# Mutational Analysis of a Helical Minibinder Against a Cupin Type-2 Domain Protein

The target was a cupin type-2 domain-containing protein from Chromatiaceae; cupins are built around a small β-barrel. Every structure and every binding outcome below was computed by prediction, and none was measured in the laboratory.

Target sequence: MQIEHWHSDHDGPLSELALRHKLERRGYKVSRYVYSPGMFFPAHDHADDKIDAILSGCFRITMQGQEAVLEAGDFVVVPKHVMHTAEVVGDEPVVCFDAVRAS

The starting design was a helical minibinder of 93 residues.

Starting sequence: GRLRELARELDALIEEKGGERAADLIWERIKAWIHAGVIRLSDEARRRVDEVDEEARRRGDPLRAVRFVLALLTDPQFRAALEQLKRSLRRLQ

Folding the sequences together gives this model.
């Protein structure tokens, strides 16, 4: 599972605008979502490569036999056609960006 | 499989919150599942969901939107979720 972390020393302060710009510079179409505590996304996949980037909250991703809990500033790469699950853990909502590369 | 997991999640939410109060939460979860690709719809069906969502916000009636989407999903697994929702609503009357 490929996870990138935000580094304020190099990326500047984490903010909604900064996170969006970093993804857009990489050629992604970015949409913002808020998921409530306890929400679960059963195993599914996508036709396009996707990045989930977390602005706040804790988002548990399982993929290819691995599990990670993503937090503010974390990016996960979800390759097309790869089955994965997602779950909002903890008591806070997840605020995240869904980044999809246009084909 | 996936649809049964979604149905169980909706049923648990209805049981915890009660039928009518659960309707807003159910609708938000259905929308998130559609956007995430857990529930897959044609482009036309997505446009209709957006129209129903706008109407539901305007009228304050998320249950109408939930009924629409569950009926749109002709898959038998969602029939069970719809029947559970109907039972919960009878408890409110």

In its modelled pose, helix 2 of the binder lay over a largely nonpolar patch of the target. Binder Ala32 and Trp33 rested against target Met39 and Phe41, with Ala32 also reaching Tyr35, while Ala36 touched Phe41 and Val38 touched Phe41 and His44. At the edge of the patch, binder Arg40 formed a salt bridge with target Asp45. Helix 1 added contacts from Glu5 and Leu6 to target Pro42, from Glu9 to Phe40, and from Arg2 to the backbone of Ala43. Each mutant below was built on the current lead, meaning the best design up to that point.

1. The first mutant combined E9D, H35P and A36D. In the starting design, Glu9 hydrogen-bonded to the backbone of target Phe40 and lay against its ring, His35 touched Tyr33, and Ala36 sat on Phe41, its own backbone hydrogen-bonded to His46. Predicted binding was reduced, and the starting design remained the current lead. The model did not settle on a placement for the mutant, so its new contacts could not be read. A proline within helix 2 and a charge beside Phe41 were both plausible costs, but the mutations were not separated.

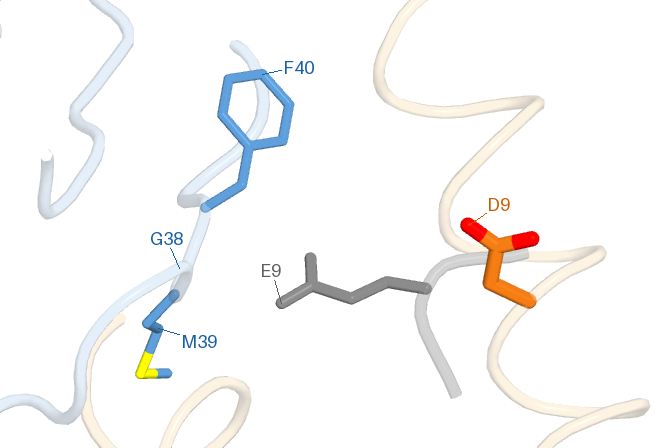
Close-up of E9D laid onto the earlier design's pose, with the old side chain in gray, the new one in orange, and target residues Gly38, Met39 and Phe40 in blue. The close-ups each come from a single predicted structure, whose polar contacts are dashed; the description keeps to bonds found in a majority of the models.

2. The second mutant carried G37W alone. Gly37, in the loop after helix 2, made only slight contact with target His44 and Asp45. The mutant was inferior by the score, and the starting design was kept. Its pose was again uncertain. Glycine has no side chain and tryptophan has the largest, so crowding where the loop met the target was the likely problem.

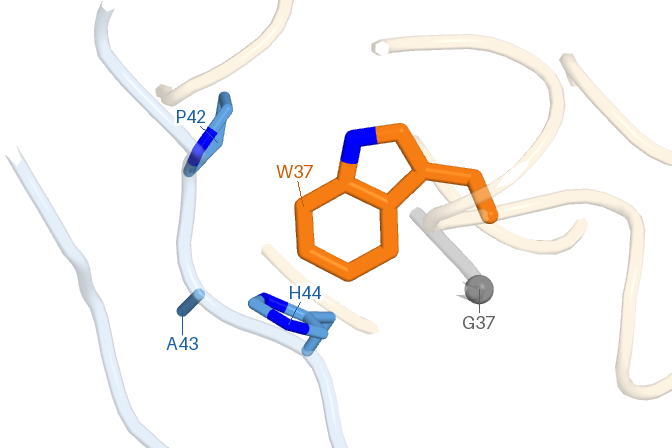
Close-up of G37W laid onto the earlier design's pose, with target residues Pro42, Ala43 and His44.

3. L6F, E9R and R40K were then introduced together. Leu6 had rested on target Pro42, Glu9 had bonded to the backbone of Phe40 and touched its ring, and Arg40 had held Asp45 through a salt bridge and a hydrogen bond to its backbone. Predicted binding was essentially unchanged, and the mutations were not carried forward. Phe6 and Arg9 had no lasting contact with the target, and Glu5 lost Pro42, whereas Lys40 kept both interactions with Asp45. Lysine and arginine are both positively charged, which probably explains why the salt bridge survived.

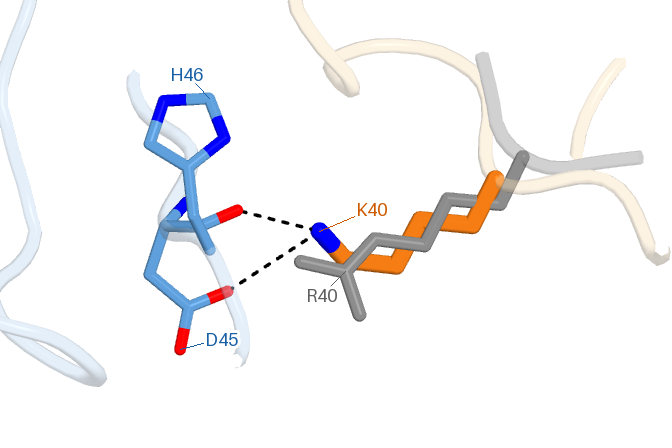
Close-up of R40K, with target residues Asp45 and His46.

4. The next mutant changed a single residue of helix 5, Q84E. Gln84 had no lasting contact with the target. This mutation was expected to enhance affinity by a large margin, and the mutant became the current lead. Glu84 now lay against target Phe40, Ala80 reached Pro42, and Glu28 hydrogen-bonded to Ser36 and touched Met39. In exchange, Glu5 and Leu6 of helix 1 left Pro42, and Glu9 no longer rested on Phe40. The gain appeared to accompany this shift of contacts from helix 1 towards helices 2 and 5; no charged target partner was seen for Glu84, so the role of its charge stayed unclear.

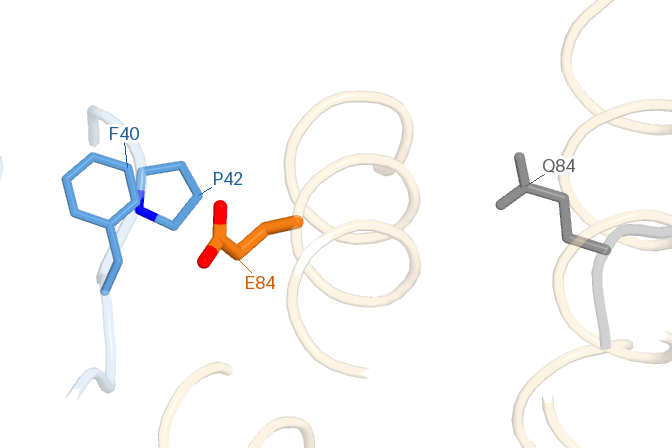
Close-up of Q84E, the old binder laid onto the new pose, with target residues Phe40 and Pro42.

5. With Glu84 in place, E28Q was tested. Glu28, on helix 2, hydrogen-bonded to target Ser36 and lay against Met39. The mutant was inferior by the score, and Glu28 was retained. Gln28 stayed near Ser36 and Met39 but made only faint contact with them. The two side chains are almost the same size, so the loss of negative charge may have weakened the polar contact with Ser36.

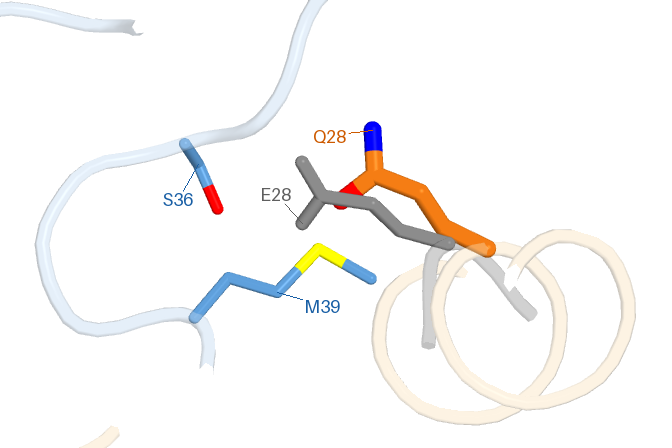
Close-up of E28Q, with target residues Ser36 and Met39.

6. W33F and H35R were made together on helix 2. Trp33 hydrogen-bonded to the backbone of target Phe40 and rested on Phe41 and Pro42; His35 hydrogen-bonded to Tyr33 and touched both Tyr33 and Asp98. Predicted binding was improved, and both mutations entered the current lead. Phe33 kept Phe41 and Pro42 but lost the hydrogen bond, and Arg35 kept only its contact with Tyr33. Glu84 gained Pro42, while Glu28 lost Ser36 and Met39, and Ala32 lost Tyr35. The contacts did not explain the improvement, nor could it be assigned to either mutation.

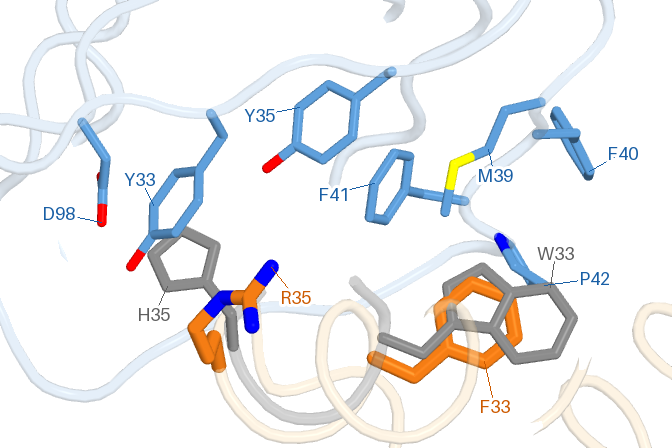
Close-up of W33F and H35R, with target residues Tyr33, Tyr35, Met39, Phe40, Phe41, Pro42 and Asp98.

7. A32P was introduced next. Ala32, in helix 2, lay against target Phe41. The mutation was expected to reduce affinity severely, and Ala32 was kept. No reliable placement was obtained for the mutant. Proline fits poorly inside a helix, so a disturbance of helix 2, which carried much of the interface, was the likeliest cause.

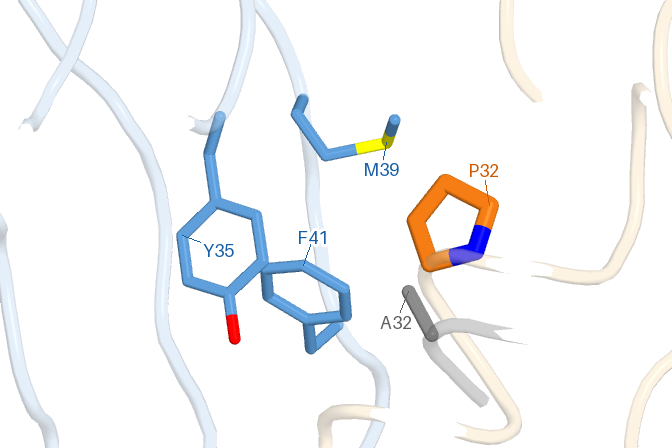
Close-up of A32P, with target residues Tyr35, Met39 and Phe41.

8. This mutant paired A36Q with R40K. Ala36 sat against target Phe41, while Arg40 touched Asp45, formed a salt bridge with it and hydrogen-bonded to its backbone. By the score the pair was far inferior, and neither mutation was adopted. The binding pose was not resolved. Gln36 brought a larger, polar side chain to a nonpolar contact, whereas Lys40 preserved the charge, so position 36 was the more likely source of trouble, although this mutant could not prove it.

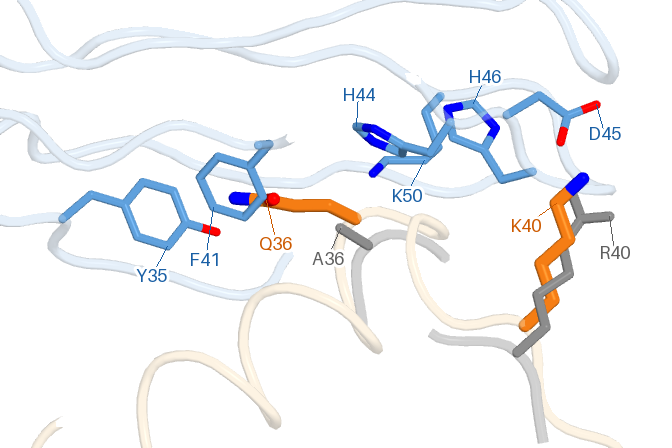
Close-up of A36Q and R40K laid onto the earlier design's pose, with target residues Tyr35, Phe41, His44, Asp45, His46 and Lys50.

9. A32P and A36Q were next combined with L73A. Ala32 and Ala36 both rested on target Phe41; Leu73, in a loop, had no lasting contact with the target. Predicted binding was greatly reduced, and the current lead stood. The model gave no dependable pose. The result agreed with that of A32P alone, and the proline probably contributed here too, but the shares of the other mutations remained unknown.

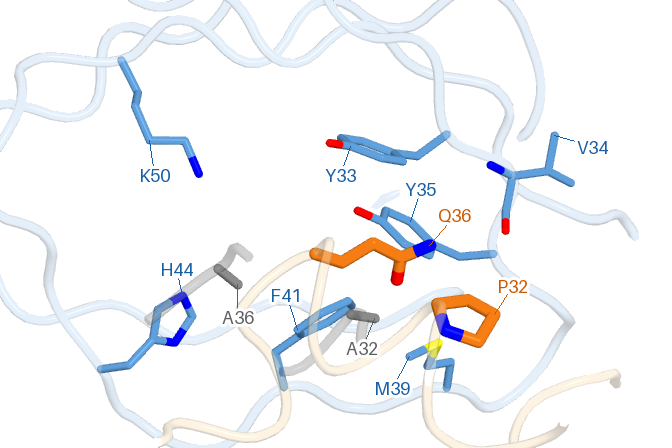
Close-up of A36Q and A32P laid onto the earlier design's pose, with target residues including Tyr33, Tyr35, Met39, Phe41 and His44.

10. A36Q was then examined by itself, replacing the small alanine that touched target Phe41. Affinity was expected to fall sharply, and Ala36 was retained. The mutant's position on the target was left unsettled. This single change was therefore enough to produce a large predicted loss, probably because glutamine was too bulky or too polar for the space beside Phe41.

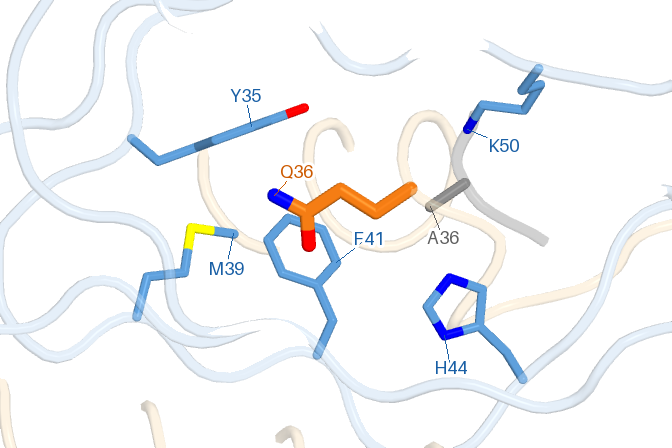
Close-up of A36Q laid onto the earlier design's pose, with target residues Tyr35, Met39, Phe41, His44 and Lys50.

11. V38I added one carbon to a loop residue that touched target Phe41, Pro42 and His44. The mutant was far inferior by the score, and Val38 was kept. Ile38 still met Phe41 and His44 but lost Pro42; elsewhere, Phe33 gained Met39 and Ala80 lost Pro42. The added bulk may have fitted poorly, yet these modest contact changes did not account for so large a drop.

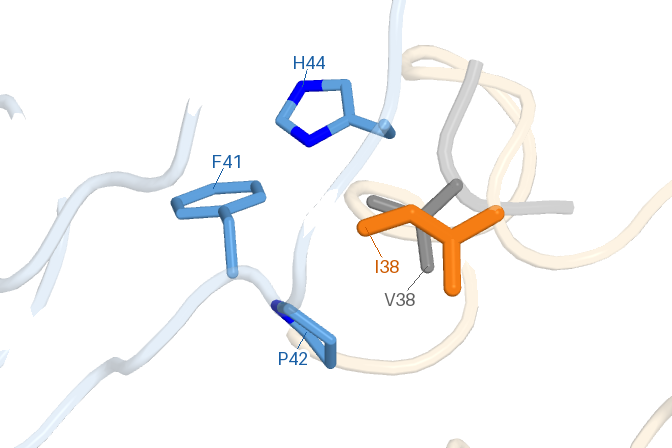
Close-up of V38I, with target residues Phe41, Pro42 and His44.

12. R35F, A36L and E84K were combined. Arg35 touched target Tyr33, Ala36 touched Phe41, and Glu84 lay against Phe40 and Pro42. Predicted binding was reduced by a wide margin, and none of the three was carried forward. The mutant's contacts could not be established. Leucine is nonpolar but larger than alanine, so crowding at position 36 was a reasonable suspicion, although the charge reversal at position 84 could equally have mattered.

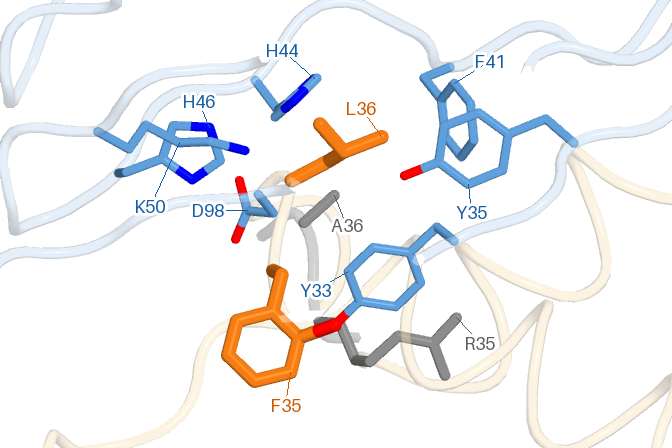
Close-up of A36L and R35F, with target residues including Tyr33, Tyr35, Phe41, His44 and Asp98.

13. G1S, R40K and A45D were made together. Binder residues Gly1 and Ala45 had no lasting contact with the target, while Arg40 touched target Asp45, hydrogen-bonded to its backbone and formed a salt bridge with it. The mutant was superior by the score, and all three mutations joined the current lead. Lys40 kept the salt bridge and the hydrogen bond; Ser1 and the new binder Asp45 remained without lasting target contact. Phe33 gained Met39 and Ala80 lost Pro42, the same shifts seen with V38I, so they did not explain the gain. Its source among the three mutations was not isolated.

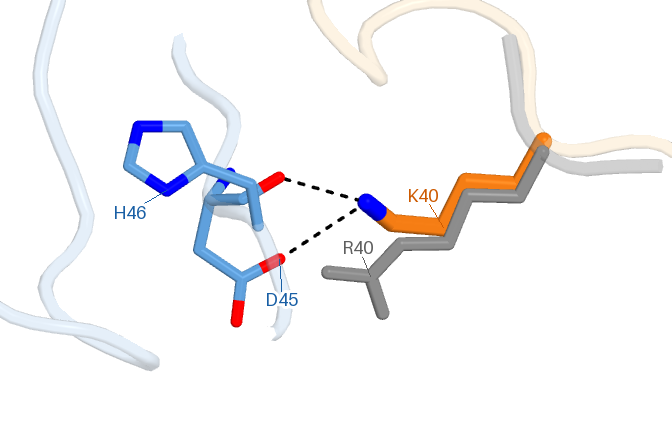
Close-up of R40K, with target residues Asp45 and His46.

14. R29Q altered a helix 2 residue that hydrogen-bonded to target Ser36 and lay against Met39. It was expected to reduce affinity strongly, and Arg29 stayed. Gln29 still rested on Met39 but no longer bonded to Ser36. Glutamine is shorter and uncharged, which probably cost the polar contact.

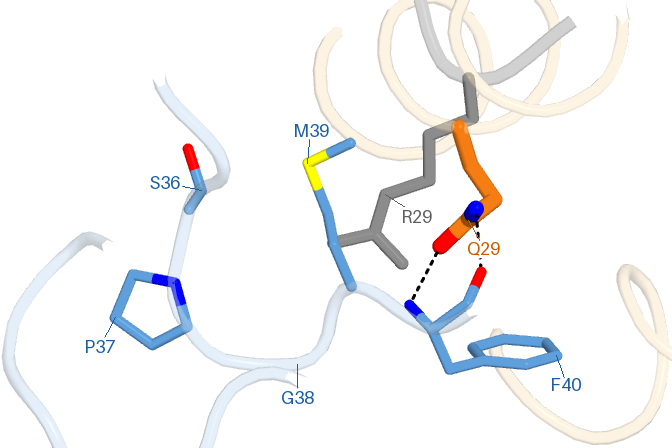
Close-up of R29Q, with target residues Ser36, Pro37, Gly38, Met39 and Phe40.

15. R29L replaced the same arginine, with its contacts to target Ser36 and Met39, by a nonpolar residue. Again predicted binding was much reduced, and the current lead did not change. No trustworthy pose emerged. Leucine cannot form a side-chain hydrogen bond, so the result fitted that of R29Q: contact with Met39 alone was probably not enough.

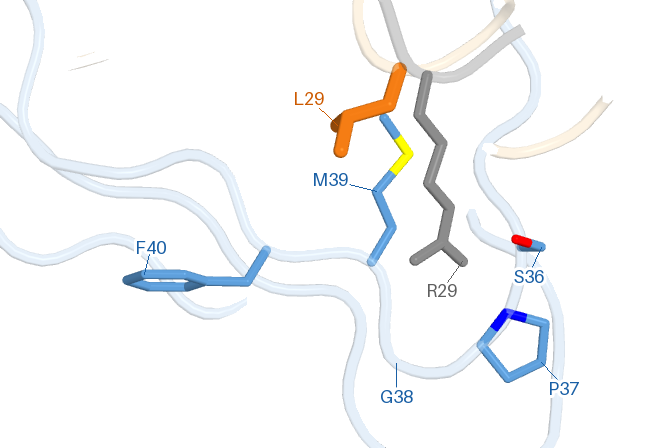
Close-up of R29L laid onto the earlier design's pose, with target residues Ser36, Pro37, Gly38, Met39 and Phe40.

16. A32L, E84I and R87E were introduced together. Ala32 touched target Phe41, Glu84 lay against Phe40 and Pro42, and Arg87 of helix 5 hydrogen-bonded to the backbone of Gly38. The mutant was far inferior by the score, and the current lead was retained. Leu32 moved to Tyr33, Tyr35 and Met39, Ile84 kept both of its contacts, and Glu87 had none that lasted; Arg29 also lost its bond to Ser36. The loss of these polar contacts was a likely contributor, but the mutations were not separated.

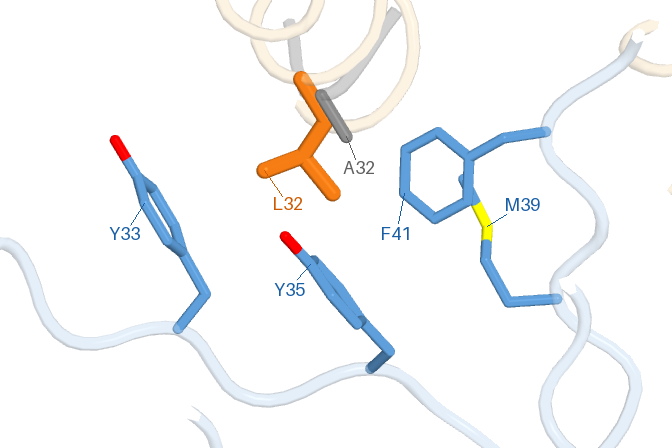
Close-up of A32L, with target residues Tyr33, Tyr35, Met39 and Phe41.

The best design overall was therefore the thirteenth mutant, which carried G1S, W33F, H35R, R40K, A45D and Q84E. Its interface was predicted with confidence, and its predicted binding was far better than that of the starting design.

Final sequence: SRLRELARELDALIEEKGGERAADLIWERIKAFIRAGVIKLSDEDRRRVDEVDEEARRRGDPLRAVRFVLALLTDPQFRAALEELKRSLRRLQ

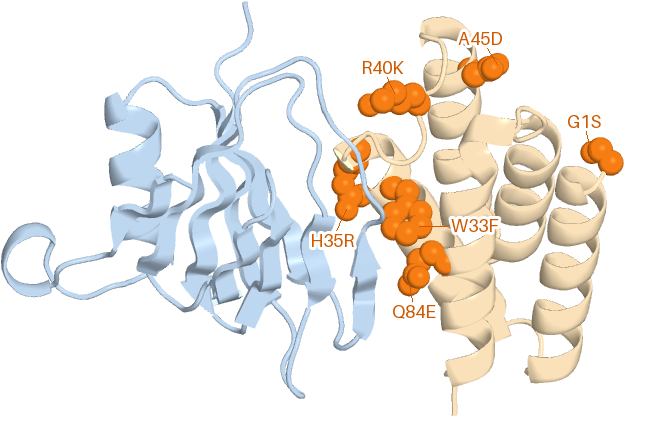
The whole final complex, with the target in pale blue, the binder in pale orange, and the side chains that differ from the starting design shown as orange spheres.

Taken together, the predictions favored a binder that met the nonpolar patch of Met39, Phe40, Phe41 and Pro42 with closely fitted side chains and held its rim with polar ones. At binder positions 32 and 36, alanine was preferred. Proline at 32 and glutamine at 36 were each harmful alone in the predictions, and the larger leucine appeared at either position only in combinations that lost. Valine suited position 38, where even isoleucine was penalized, and glycine was favored over tryptophan at 37. Phenylalanine at 33 served the patch well, though its benefit was never separated from that of Arg35.

Around the rim, position 29 called for arginine, since neither glutamine nor leucine replaced it. Position 40 needed a positive charge facing target Asp45; arginine and lysine both supplied it, and no clear preference between them was isolated. Glutamate at 84 gave the one large gain traced to a single mutation, and lysine or isoleucine there appeared only in losing combinations. Arg87 was probably worth keeping for its bond to Gly38, on similarly mixed evidence. Glutamate was favored over glutamine at 28, although its contacts later vanished without preventing improvement. The contacts of helix 1 seemed dispensable. What the predictions advised against was bulk or proline where helix 2 met the patch, and the loss of the polar and charged groups around it.